User: The target is the [NiFe]-hydrogenase assembly chaperone HybE, and the binder is a 71-residue minibinder.
Target sequence: MTKASDFESAVCGAGERLANYYRTASDRMRELPVFNSRLDVEAVGFRPFGEYACGVLVAPWFMNLTICGAGRGALPPVSSGEAAQWRFPAGSASFVAADIEGFGLVHNCSLFSPMDEFADQAAARATATAVLDALFEEARVPTPEASGLDRRAMLFGTRRDARPSP
Starting binder sequence, the first parent sequence: SEERRRAMLRILRGSYYADSPFFRRLMRRIGIEVDEEVLRRRRRRAEELFARAGMSLEELVDRILRYLDER

Predicted starting complex, target first:
């Protein structure tokens, strides 16, 4: 019987393998006008989700909520390009199936495309983490006090353009 | 393949700035206000980015898939 820590490690490993897949393309993707050079590819918050893994993939050109296999069985067979519904504590969401060469089937839900709103990696990671916390209803703190009003700047980072447009 | 292309298009078109009540609710819970004016502004910005680049979303997808295949 596989220990829970072994499955959690397999889940994190699946996220890292997906990140590596996109990382090998990232140098070529630098040529795209939608490429945010302040960001890197990162697997964020991959955690067990039933027999599967769920987390967020951050890249310079997208942020996707992702469900994938983690060694306890394959995702339901949904044809690439077709949708599947998944139930989370926060509600149900529609995901699109995609087959990743060398990895297998993943189910993706786009959170951001393009990524030009994010000033840095920490902001992208914070947003990905916040999405996962809200989706799984984790770390739900009592309503934040009003003194922390600039949550959007913390989530996207601050880009200061000191000049008003003409 | 055409299936991969269709999947990528669907994923990119399904960003949270598309009209999705679930994702609007989710974003609001994490402190990101999403109303119709914000959604219109985000769509306009995305359209301007593609227009400045001289490419459509379909062309972007084709290029992304080509780069993934060449990695």
């Amino acid at each position: 019987m596989t220990k829970a820590s072994d499955f959690e490690s397999a889940v994190c490993g699946a996220g890292e393998r997906l990140a590596n897949y996109y990382r090998t393309a990232s140098d070529r993707m630098r040529e795209l006008p939608v490429f945010n050079s302040r960001l890197d590819v990162e697997a964020v918050g991959f955690r067990p989700f039933g027999e599967y893994a769920c987390g967020v993939l951050v890249a310079p050109w997208f942020m996707n909520l992702t469900i994938c296999g983690a060694g306890r069985g394959a995702l339901p067979p949904v044809s690439s390009g077709e949708a599947a519904q998944w139930r989370f504590p926060a509600g149900s969401a529609s995901f699109v199936a995609a087959d990743i060469e060398g990895f297998g089937l993943v189910h993706n839900c786009s959170l951001f495309s393009p990524m030009d709103e994010f000033a840095d990696q920490a902001a992208a990671r914070a947003t990905a983490t916040a999405v996962l916390d809200a989706l799984f209803e984790e770390a739900r703190v009592p309503t934040p006090e009003a003194s922390g009003l600039d949550r959007r700047a913390m989530l996207f980072g601050t880009r200061r353009d000191a000049r008003p447009s003409p | 393949s055409e299936e991969r292309r269709r999947a990528m298009l669907r994923i990119l078109r399904g960003s949270y700035y598309a009209d999705s009540p679930f994702f609007r609710r989710l974003m609001r819970r994490i402190g990101i206000e999403v109303d119709e004016e914000v959604l219109r502004r985000r769509r306009r910005r995305a359209e301007e980015l593609f227009a400045r680049a001289g490419m459509s979303l379909e062309e972007l997808v084709d290029r992304i898939l080509r780069y993934l295949d060449e990695r």
Every structure and every binding effect discussed here comes from computation, not from measurement. The first candidate carries L26K and R71M. In the parent sequence, L26 on helix 2 packs against the target's V131, A134 and L135, while R71, at the binder's C-terminal end, lies against the target's Y21, T24 and A25. How does this variant compare with the parent in predicted affinity?

Model: It is predicted to fall short, so the parent sequence stays as it is. The modelled pose shifts. K26 has no steady contact with the target, and M71 keeps Y21 and A25 but loses T24. A likely factor is that a charged lysine suits the nonpolar patch of V131, A134 and L135 poorly, though the two substitutions are not separated.

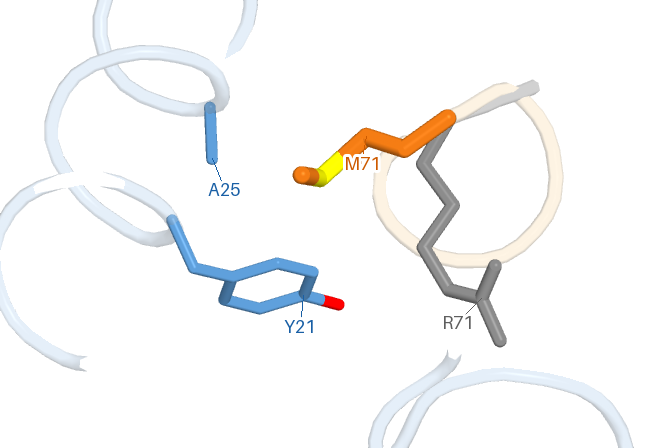
Close-up of R71M, with the old side chain in gray, the new one in orange and the target's Y21 and A25 in blue; the old binder is laid onto the new pose. These views use one predicted model apiece and draw its polar contacts as dashes; the text goes by what most predictions agree on, which may be fewer bonds.

User: The next candidate is I64V with Y67A, both on helix 4. I64 packs on the target's M29 and L32. Y67 covers the target's R28, M29 and L32 and hydrogen-bonds to its E31. Might this variant be expected to bind the target more poorly?

Model: Yes, much poorer binding is predicted, and neither substitution is carried forward. The model no longer settles on a trustworthy complex, so there are no new contacts to read. Both side chains shrink, and alanine also gives up the tyrosine's ring and hydroxyl, which probably weakens the hold on this part of the target.

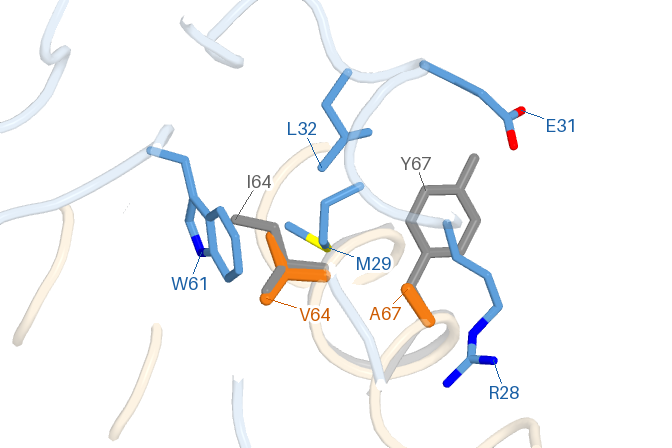
Close-up of Y67A and I64V beside the target's R28, M29, E31, L32 and W61.

User: Now Y16N and G31Y, both in binder loops. Y16 has no steady contact with the target, and G31 only grazes the target's R151. Is this pair deleterious to predicted binding?

Model: Yes, strongly deleterious by prediction, and the parent sequence is kept. The modelled complex is again too uncertain to interpret. The earlier contacts do not explain so large a loss, since neither residue was doing much at the interface.

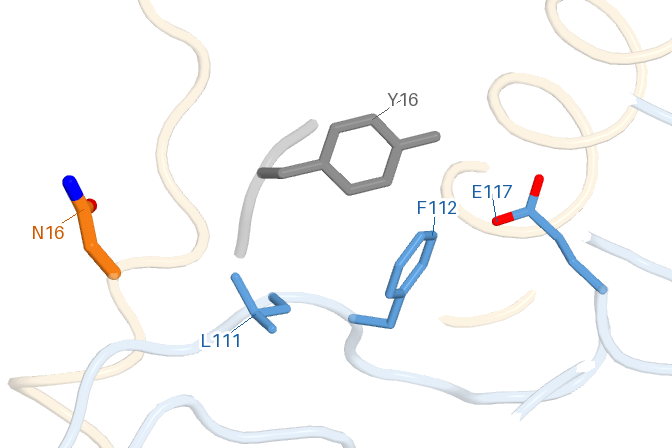
Close-up of Y16N, laid onto the earlier design's pose, near the target's L111, F112 and E117.

User: Take E36D with Y67A. E36, on helix 3, makes no steady contact with the target. Y67 again starts with its packing on the target's R28, M29 and L32 and its hydrogen bond to E31. How does this candidate compare with the parent sequence?

Model: It is predicted to bind worse, and the parent sequence is unchanged. D36 still touches nothing steadily. A67 keeps some packing on R28 and M29 but loses L32 and the bond to E31, as expected of a side chain with neither ring nor hydroxyl. Some contacts appear elsewhere, including one from the binder's Y16 to the target's S113, without rescuing the prediction.

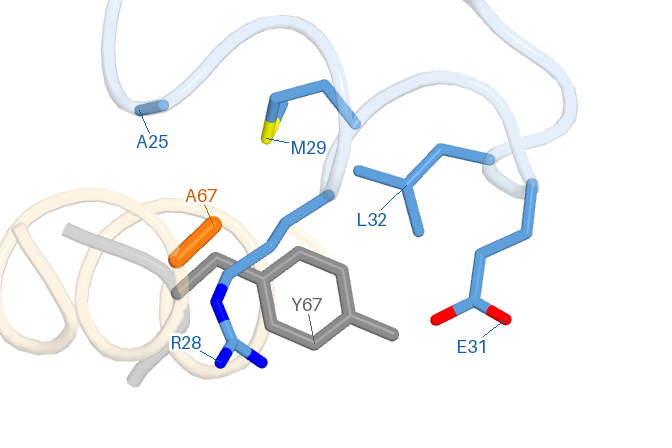
Close-up of Y67A beside the target's A25, R28, M29, E31 and L32.

User: Might F22Y with L49V be expected to bind more poorly? F22, on helix 2, packs on the target's A93 and L135. L49, on helix 3, packs on the target's V34 and P114.

Model: Yes, far poorer binding is predicted, and both residues stay as they were. No dependable pose emerges, so the new side chains cannot be assigned contacts. One possible reason is that tyrosine brings a polar hydroxyl to a place where F22 met the nonpolar A93 and L135. The shorter valine could equally be to blame.

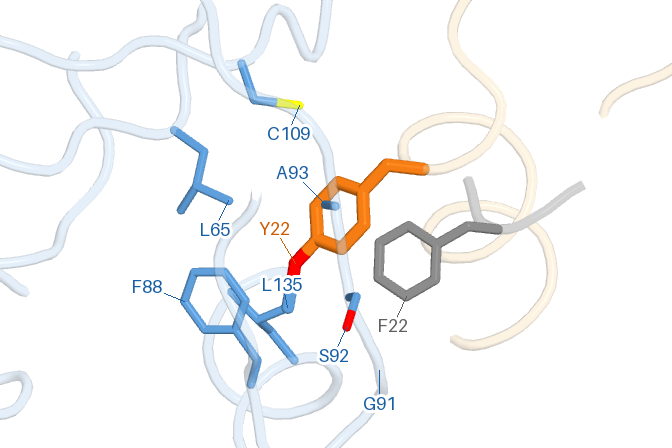
Close-up of F22Y beside the target's L65, F88, G91, S92, A93, C109 and L135.

User: The next candidate has E3M and L12Y, both on helix 1. E3 packs on the target's S80, and L12 only brushes the target's S113. Are these substitutions deleterious to predicted binding?

Model: No, they are advantageous, with a large predicted gain. M3 and Y12 are carried forward into the new parent sequence. M3 still packs on S80, while Y12 gains a hydrogen bond to the target's W61. Tyrosine's hydroxyl makes such a bond possible where leucine could not, which may account for part of the gain. The binder's E70 loses its salt bridge with the target's R28, evidently a tolerable cost.

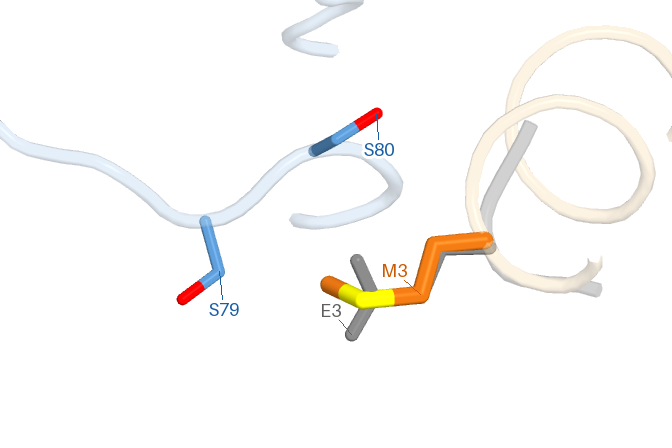
Close-up of E3M beside the target's S79 and S80.

User: On that new parent, consider S15Y with L26Y. S15, in a loop, hydrogen-bonds to the target's S110 and packs on F112 and S113. L26 packs on the target's V131, A134 and L135. How does the variant compare?

Model: It falls far short of the parent sequence in the predictions, so S15 and L26 remain. The modelled complex loses its definition. Tyrosine is much bulkier than serine or leucine, and there may be no room for it at one or both sites. The pair does not show which.

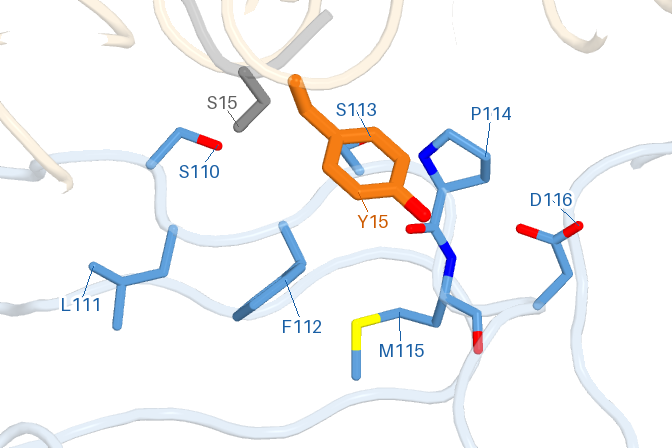
Close-up of S15Y, laid onto the earlier design's pose, near the target's S110, L111, F112, S113, P114, M115 and D116.

User: Might Y17N with L49R be expected to bind more poorly? Y17, in a loop, has no steady contact with the target, and L49 now packs on the target's P114 alone.

Model: No, it should bind better by prediction, a plain gain. N17 and R49 join the parent sequence. N17 merely grazes the target's C109 and S110. R49 packs on P33 and V34, hydrogen-bonds to the backbone of P33 and forms a salt bridge with D116. Opposite charges probably favor arginine here. Y12 also gains packing on V34, while the binder's R10 and I11 give up contacts with the target's V96.

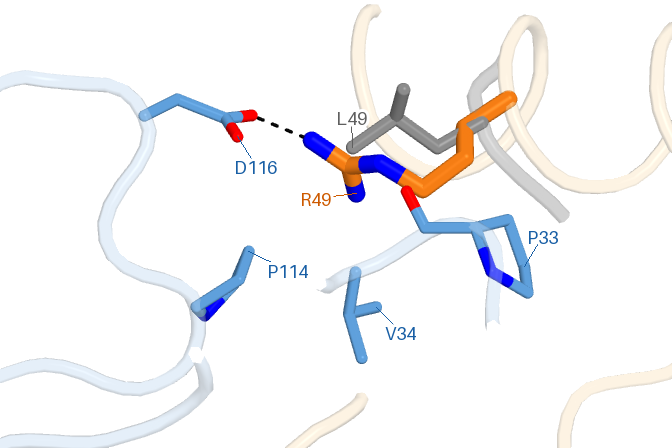
Close-up of L49R beside the target's P33, V34, P114 and D116.

User: Is Y12F with M55A deleterious? Y12 now packs on the target's V34, S113 and P114 and hydrogen-bonds to the backbone of W61. M55, in a loop, packs on the target's P33.

Model: Yes, severely so in the predictions, and the parent sequence keeps Y12 and M55. The pose can no longer be trusted. Phenylalanine keeps the ring but lacks the hydroxyl, so it cannot make the side-chain bond to W61. That fits the result, although the loss of M55's bulk may matter too.

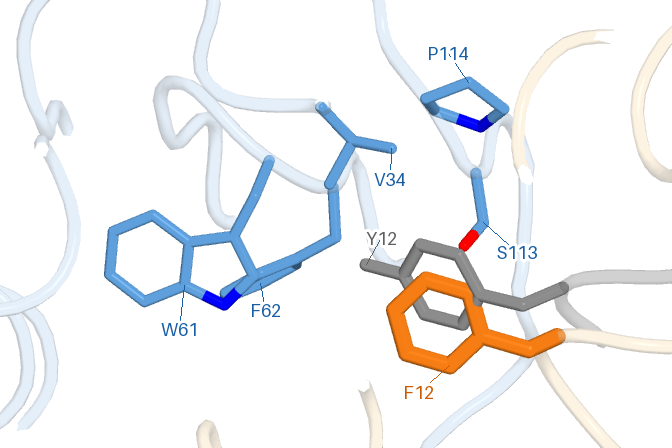
Close-up of Y12F beside the target's V34, W61, F62, S113 and P114.

User: How does R29Y with R49K compare? R29, on helix 2, hydrogen-bonds to the backbone of the target's A134 and E137. R49 has the contacts it gained with P33, V34 and D116.

Model: It is predicted to bind far worse, and both arginines stay. K49 retains its salt bridge with D116 and its contacts with P33, but not its packing on V34. Y29 packs on A134 and hydrogen-bonds to the target's R140 in place of the two backbone bonds. The binder's L26 also loses A134 and L135. Losing the arginine at position 29 looks the likelier problem, since K49 keeps most of its role, but that is an inference.

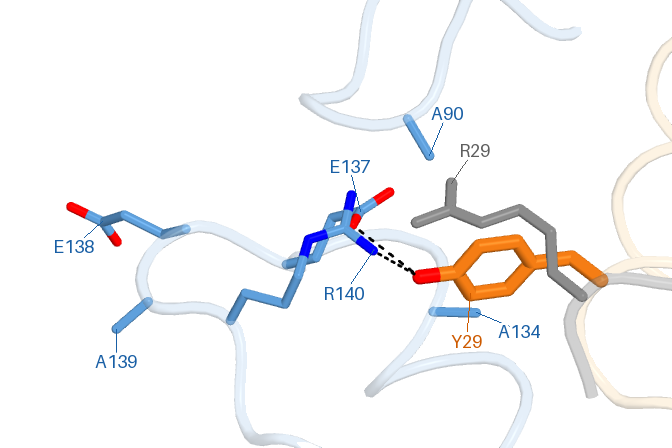
Close-up of R29Y beside the target's A90, A134, E137, E138, A139 and R140.

User: Might I11Q with F23Y be expected to bind more poorly? I11, on helix 1, packs on the target's S110. F23, on helix 2, packs on the target's L111.

Model: No, better binding is predicted, by a plain margin, and Q11 and Y23 enter the parent sequence. Q11 keeps S110 and adds packing and a hydrogen bond to S113. Y23 stays on L111 and also bonds to its backbone. Both new side chains can hydrogen-bond where the old ones could not, a plausible source of the gain. The binder's I30 and I32 lose contacts with the target's L155.

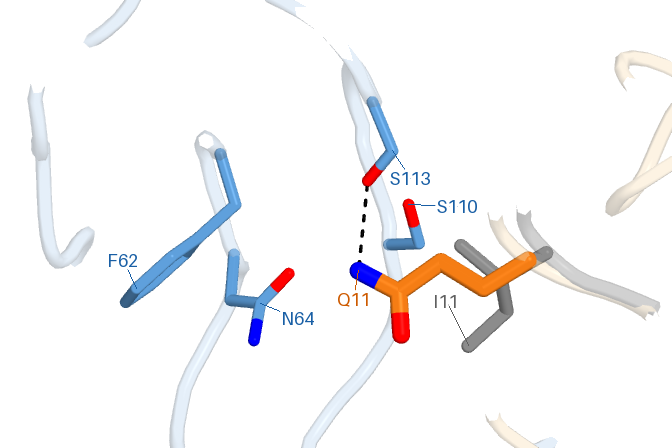
Close-up of I11Q beside the target's F62, N64, S110 and S113.

User: Is M3A with I64V deleterious? M3 now packs on the target's G81, and I64 still packs on M29 and L32.

Model: Yes, the predictions put it below the parent sequence, which does not change. A3 only skims S80 and G81. V64 keeps M29 but loses L32, as might be expected of a shorter side chain. Q11 also loses its contacts with S113, so the decline has several possible sources.

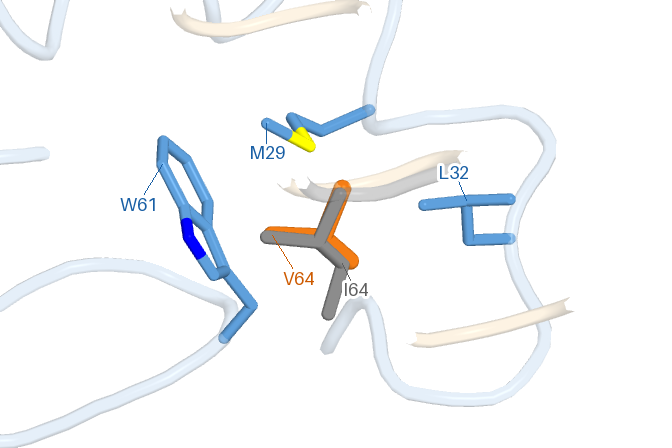
Close-up of I64V beside the target's M29, L32 and W61.

User: What about I64V with Y67V? I64 packs on the target's M29 and L32. Y67 packs on R28, M29, E31 and L32, with its hydrogen bond to E31.

Model: It falls far short of the parent sequence by prediction, so both residues are kept. V64 holds only M29, and V67 only R28 and M29. Neither valine reaches L32, and V67 has no hydroxyl with which to bond to E31. New contacts from the binder's I32 to the target's L155 and F156 do not make up for this.

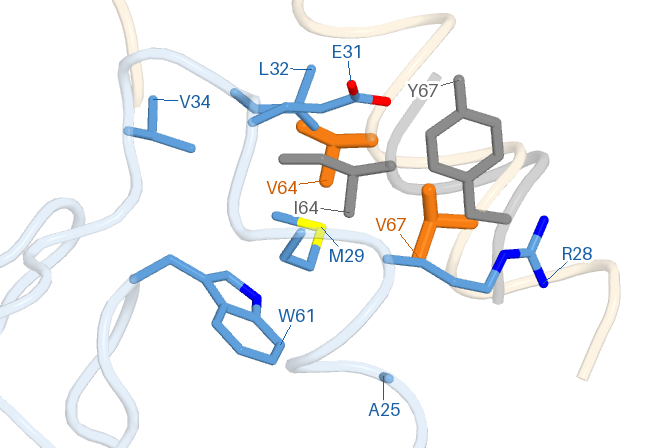
Close-up of Y67V and I64V beside the target's A25, R28, M29, E31, L32, V34 and W61.

User: Might M27R with R71Q be expected to bind more poorly? M27, on helix 2, lightly touches the target's L111, F112 and V131. R71 packs on Y21, T24 and A25 and hydrogen-bonds to the backbone of E101.

Model: Yes, much poorer binding is predicted, and neither substitution is kept. Q71 holds its packing and swaps the E101 bond for bonds to the backbone of Y21 and A25. R27 just grazes F112. A charged side chain probably gains little beside L111, F112 and V131, but R71Q may contribute as well.

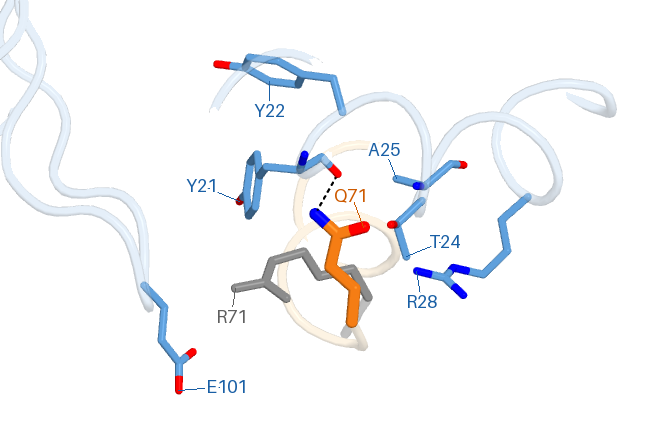
Close-up of R71Q beside the target's Y21, Y22, T24, A25, R28 and E101.

User: Is Y16A with F50Y deleterious? Y16 lightly touches the target's S94, and F50, on helix 3, has no steady contact.

Model: No, it is predicted to be neutral, so the parent sequence stands. Y50 gains packing on the target's P33 and V34, while A16 barely meets S110. Meanwhile R49 loses V34 and its salt bridge with D116. Gains and losses may roughly cancel.

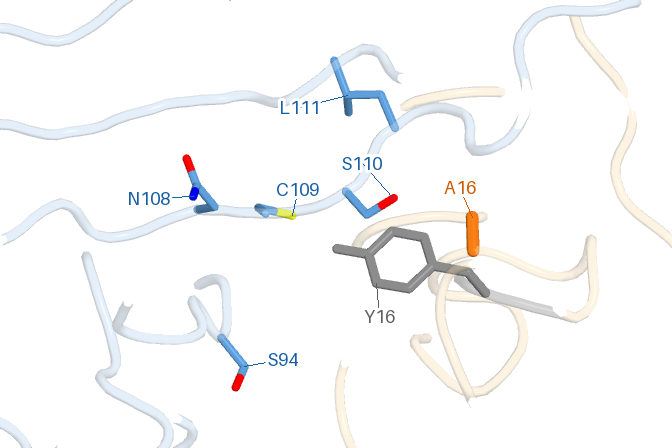
Close-up of Y16A beside the target's S94, N108, C109, S110 and L111.

User: How does M3A with E70P compare? M3 packs on the target's G81. E70, near the end of helix 4, makes both a backbone hydrogen bond and a salt bridge to the target's R28.

Model: It matches the parent sequence closely in the predictions, which is no reason to replace it. A3 packs on S80, and P70 hardly touches R28, having no charge to offer it. The binder's Y67 gains a backbone hydrogen bond to R28, and D69 gains a hydrogen bond to Y21, which may offset the loss.

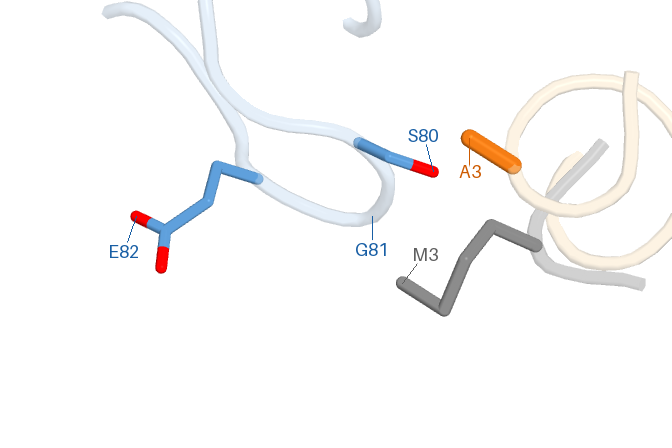
Close-up of M3A beside the target's S80, G81 and E82.

User: Might Y23R with R25G be expected to bind more poorly? Y23 packs on the target's L111 and hydrogen-bonds to its backbone. R25, also on helix 2, just touches A90.

Model: Yes, poorer binding is predicted, and the parent sequence keeps Y23 and R25. R23 moves to C109 and the backbone of S110, and G25 has no steady contact. The lost aromatic packing on L111 is a reasonable suspect, but R49 also loses its bond to the backbone of P33.

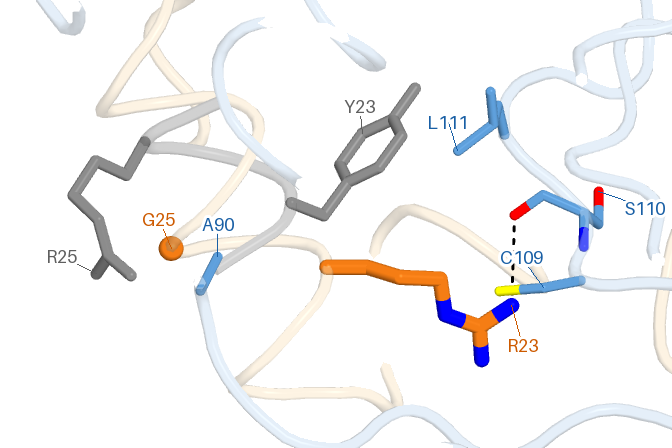
Close-up of Y23R and R25G beside the target's A90, C109, S110 and L111.

User: Is M27P with I64M deleterious? M27 lightly touches the target's L111, F112 and V131, and I64 packs on M29 and L32.

Model: Yes, strongly so by prediction, and both original residues stay. M64 still packs on M29 and L32, whereas P27 has no steady contact. Proline tends to disrupt a helix, which would fit the contacts lost by its helix 2 neighbors: F22 from G91 and S92, L26 from A134.

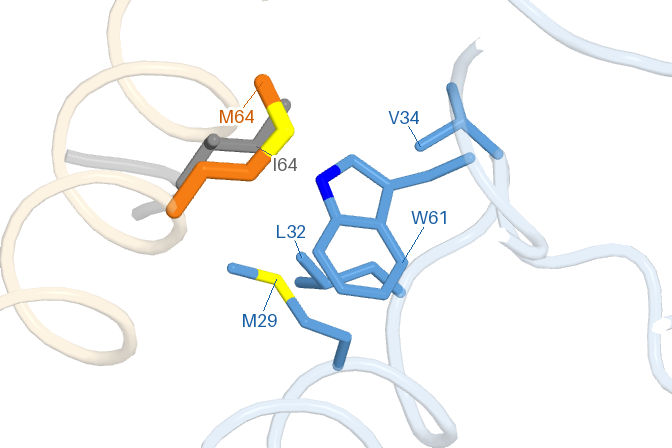
Close-up of I64M beside the target's M29, L32, V34 and W61.

User: How does A7V with Y16F compare? A7, on helix 1, lightly touches the target's G81 and V96, and Y16 lightly touches S94.

Model: It is predicted to match the parent sequence closely and is not adopted. V7 packs on V96 and F16 on F112, as larger or more nonpolar side chains might. Q11, however, loses its packing and hydrogen bond to S113, which may cancel the benefit.

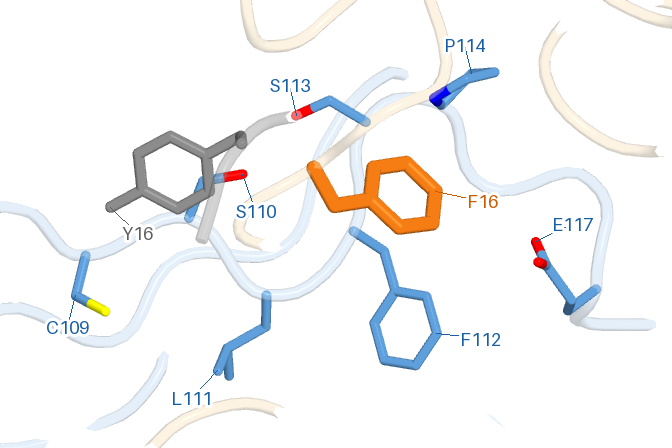
Close-up of Y16F beside the target's C109, S110, L111, F112, S113, P114 and E117.

User: Which sequence is the best overall?

Model: It is the parent sequence as it stood after I11Q and F23Y. It differs from the start by E3M, I11Q, L12Y, Y17N, F23Y and L49R, and is predicted to bind far better.
Best binder sequence: SEMRRRAMLRQYRGSYNADSPFYRRLMRRIGIEVDEEVLRRRRRRAEERFARAGMSLEELVDRILRYLDER

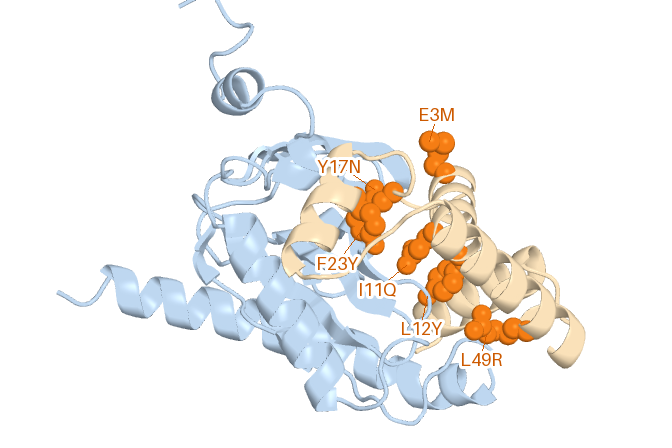
The whole final complex, with the target in pale blue, the binder in pale orange and the side chains that differ from the start as orange spheres.

User: What does this target want from a binder?

Model: The predictions favor a nonpolar and aromatic core with hydrogen bonds and charges placed around it. On helix 4, Y67 should stay a tyrosine, covering the target's R28, M29 and L32 and bonding to E31; alanine and valine there appear only in losing candidates. I64 is best left as isoleucine, though its replacements were never tested alone. On helix 2, F22 and L26 meet nonpolar surface around A93, A134 and L135, and the changes tried there, including lysine at 26, all sit in losing pairs.

Positions 11, 12 and 23 seem to want side chains that pack and also hydrogen-bond: glutamine toward S113, and tyrosines toward W61 and L111. Position 49 favors arginine, close to D116 and P33. R29 is worth keeping for its bonds near A134 and E137, and R71 for its place beside Y21, T24 and A25.

What to avoid is shrinking Y67, and putting arginine or proline at position 27. Positions 3, 7, 16, 50 and 70 look more forgiving, since changes there appear in candidates predicted to match the parent, although M3A and Y16N also occur in losing pairs. Because every candidate combined two substitutions, these lessons remain inferences about positions, not proof of what each residue contributes.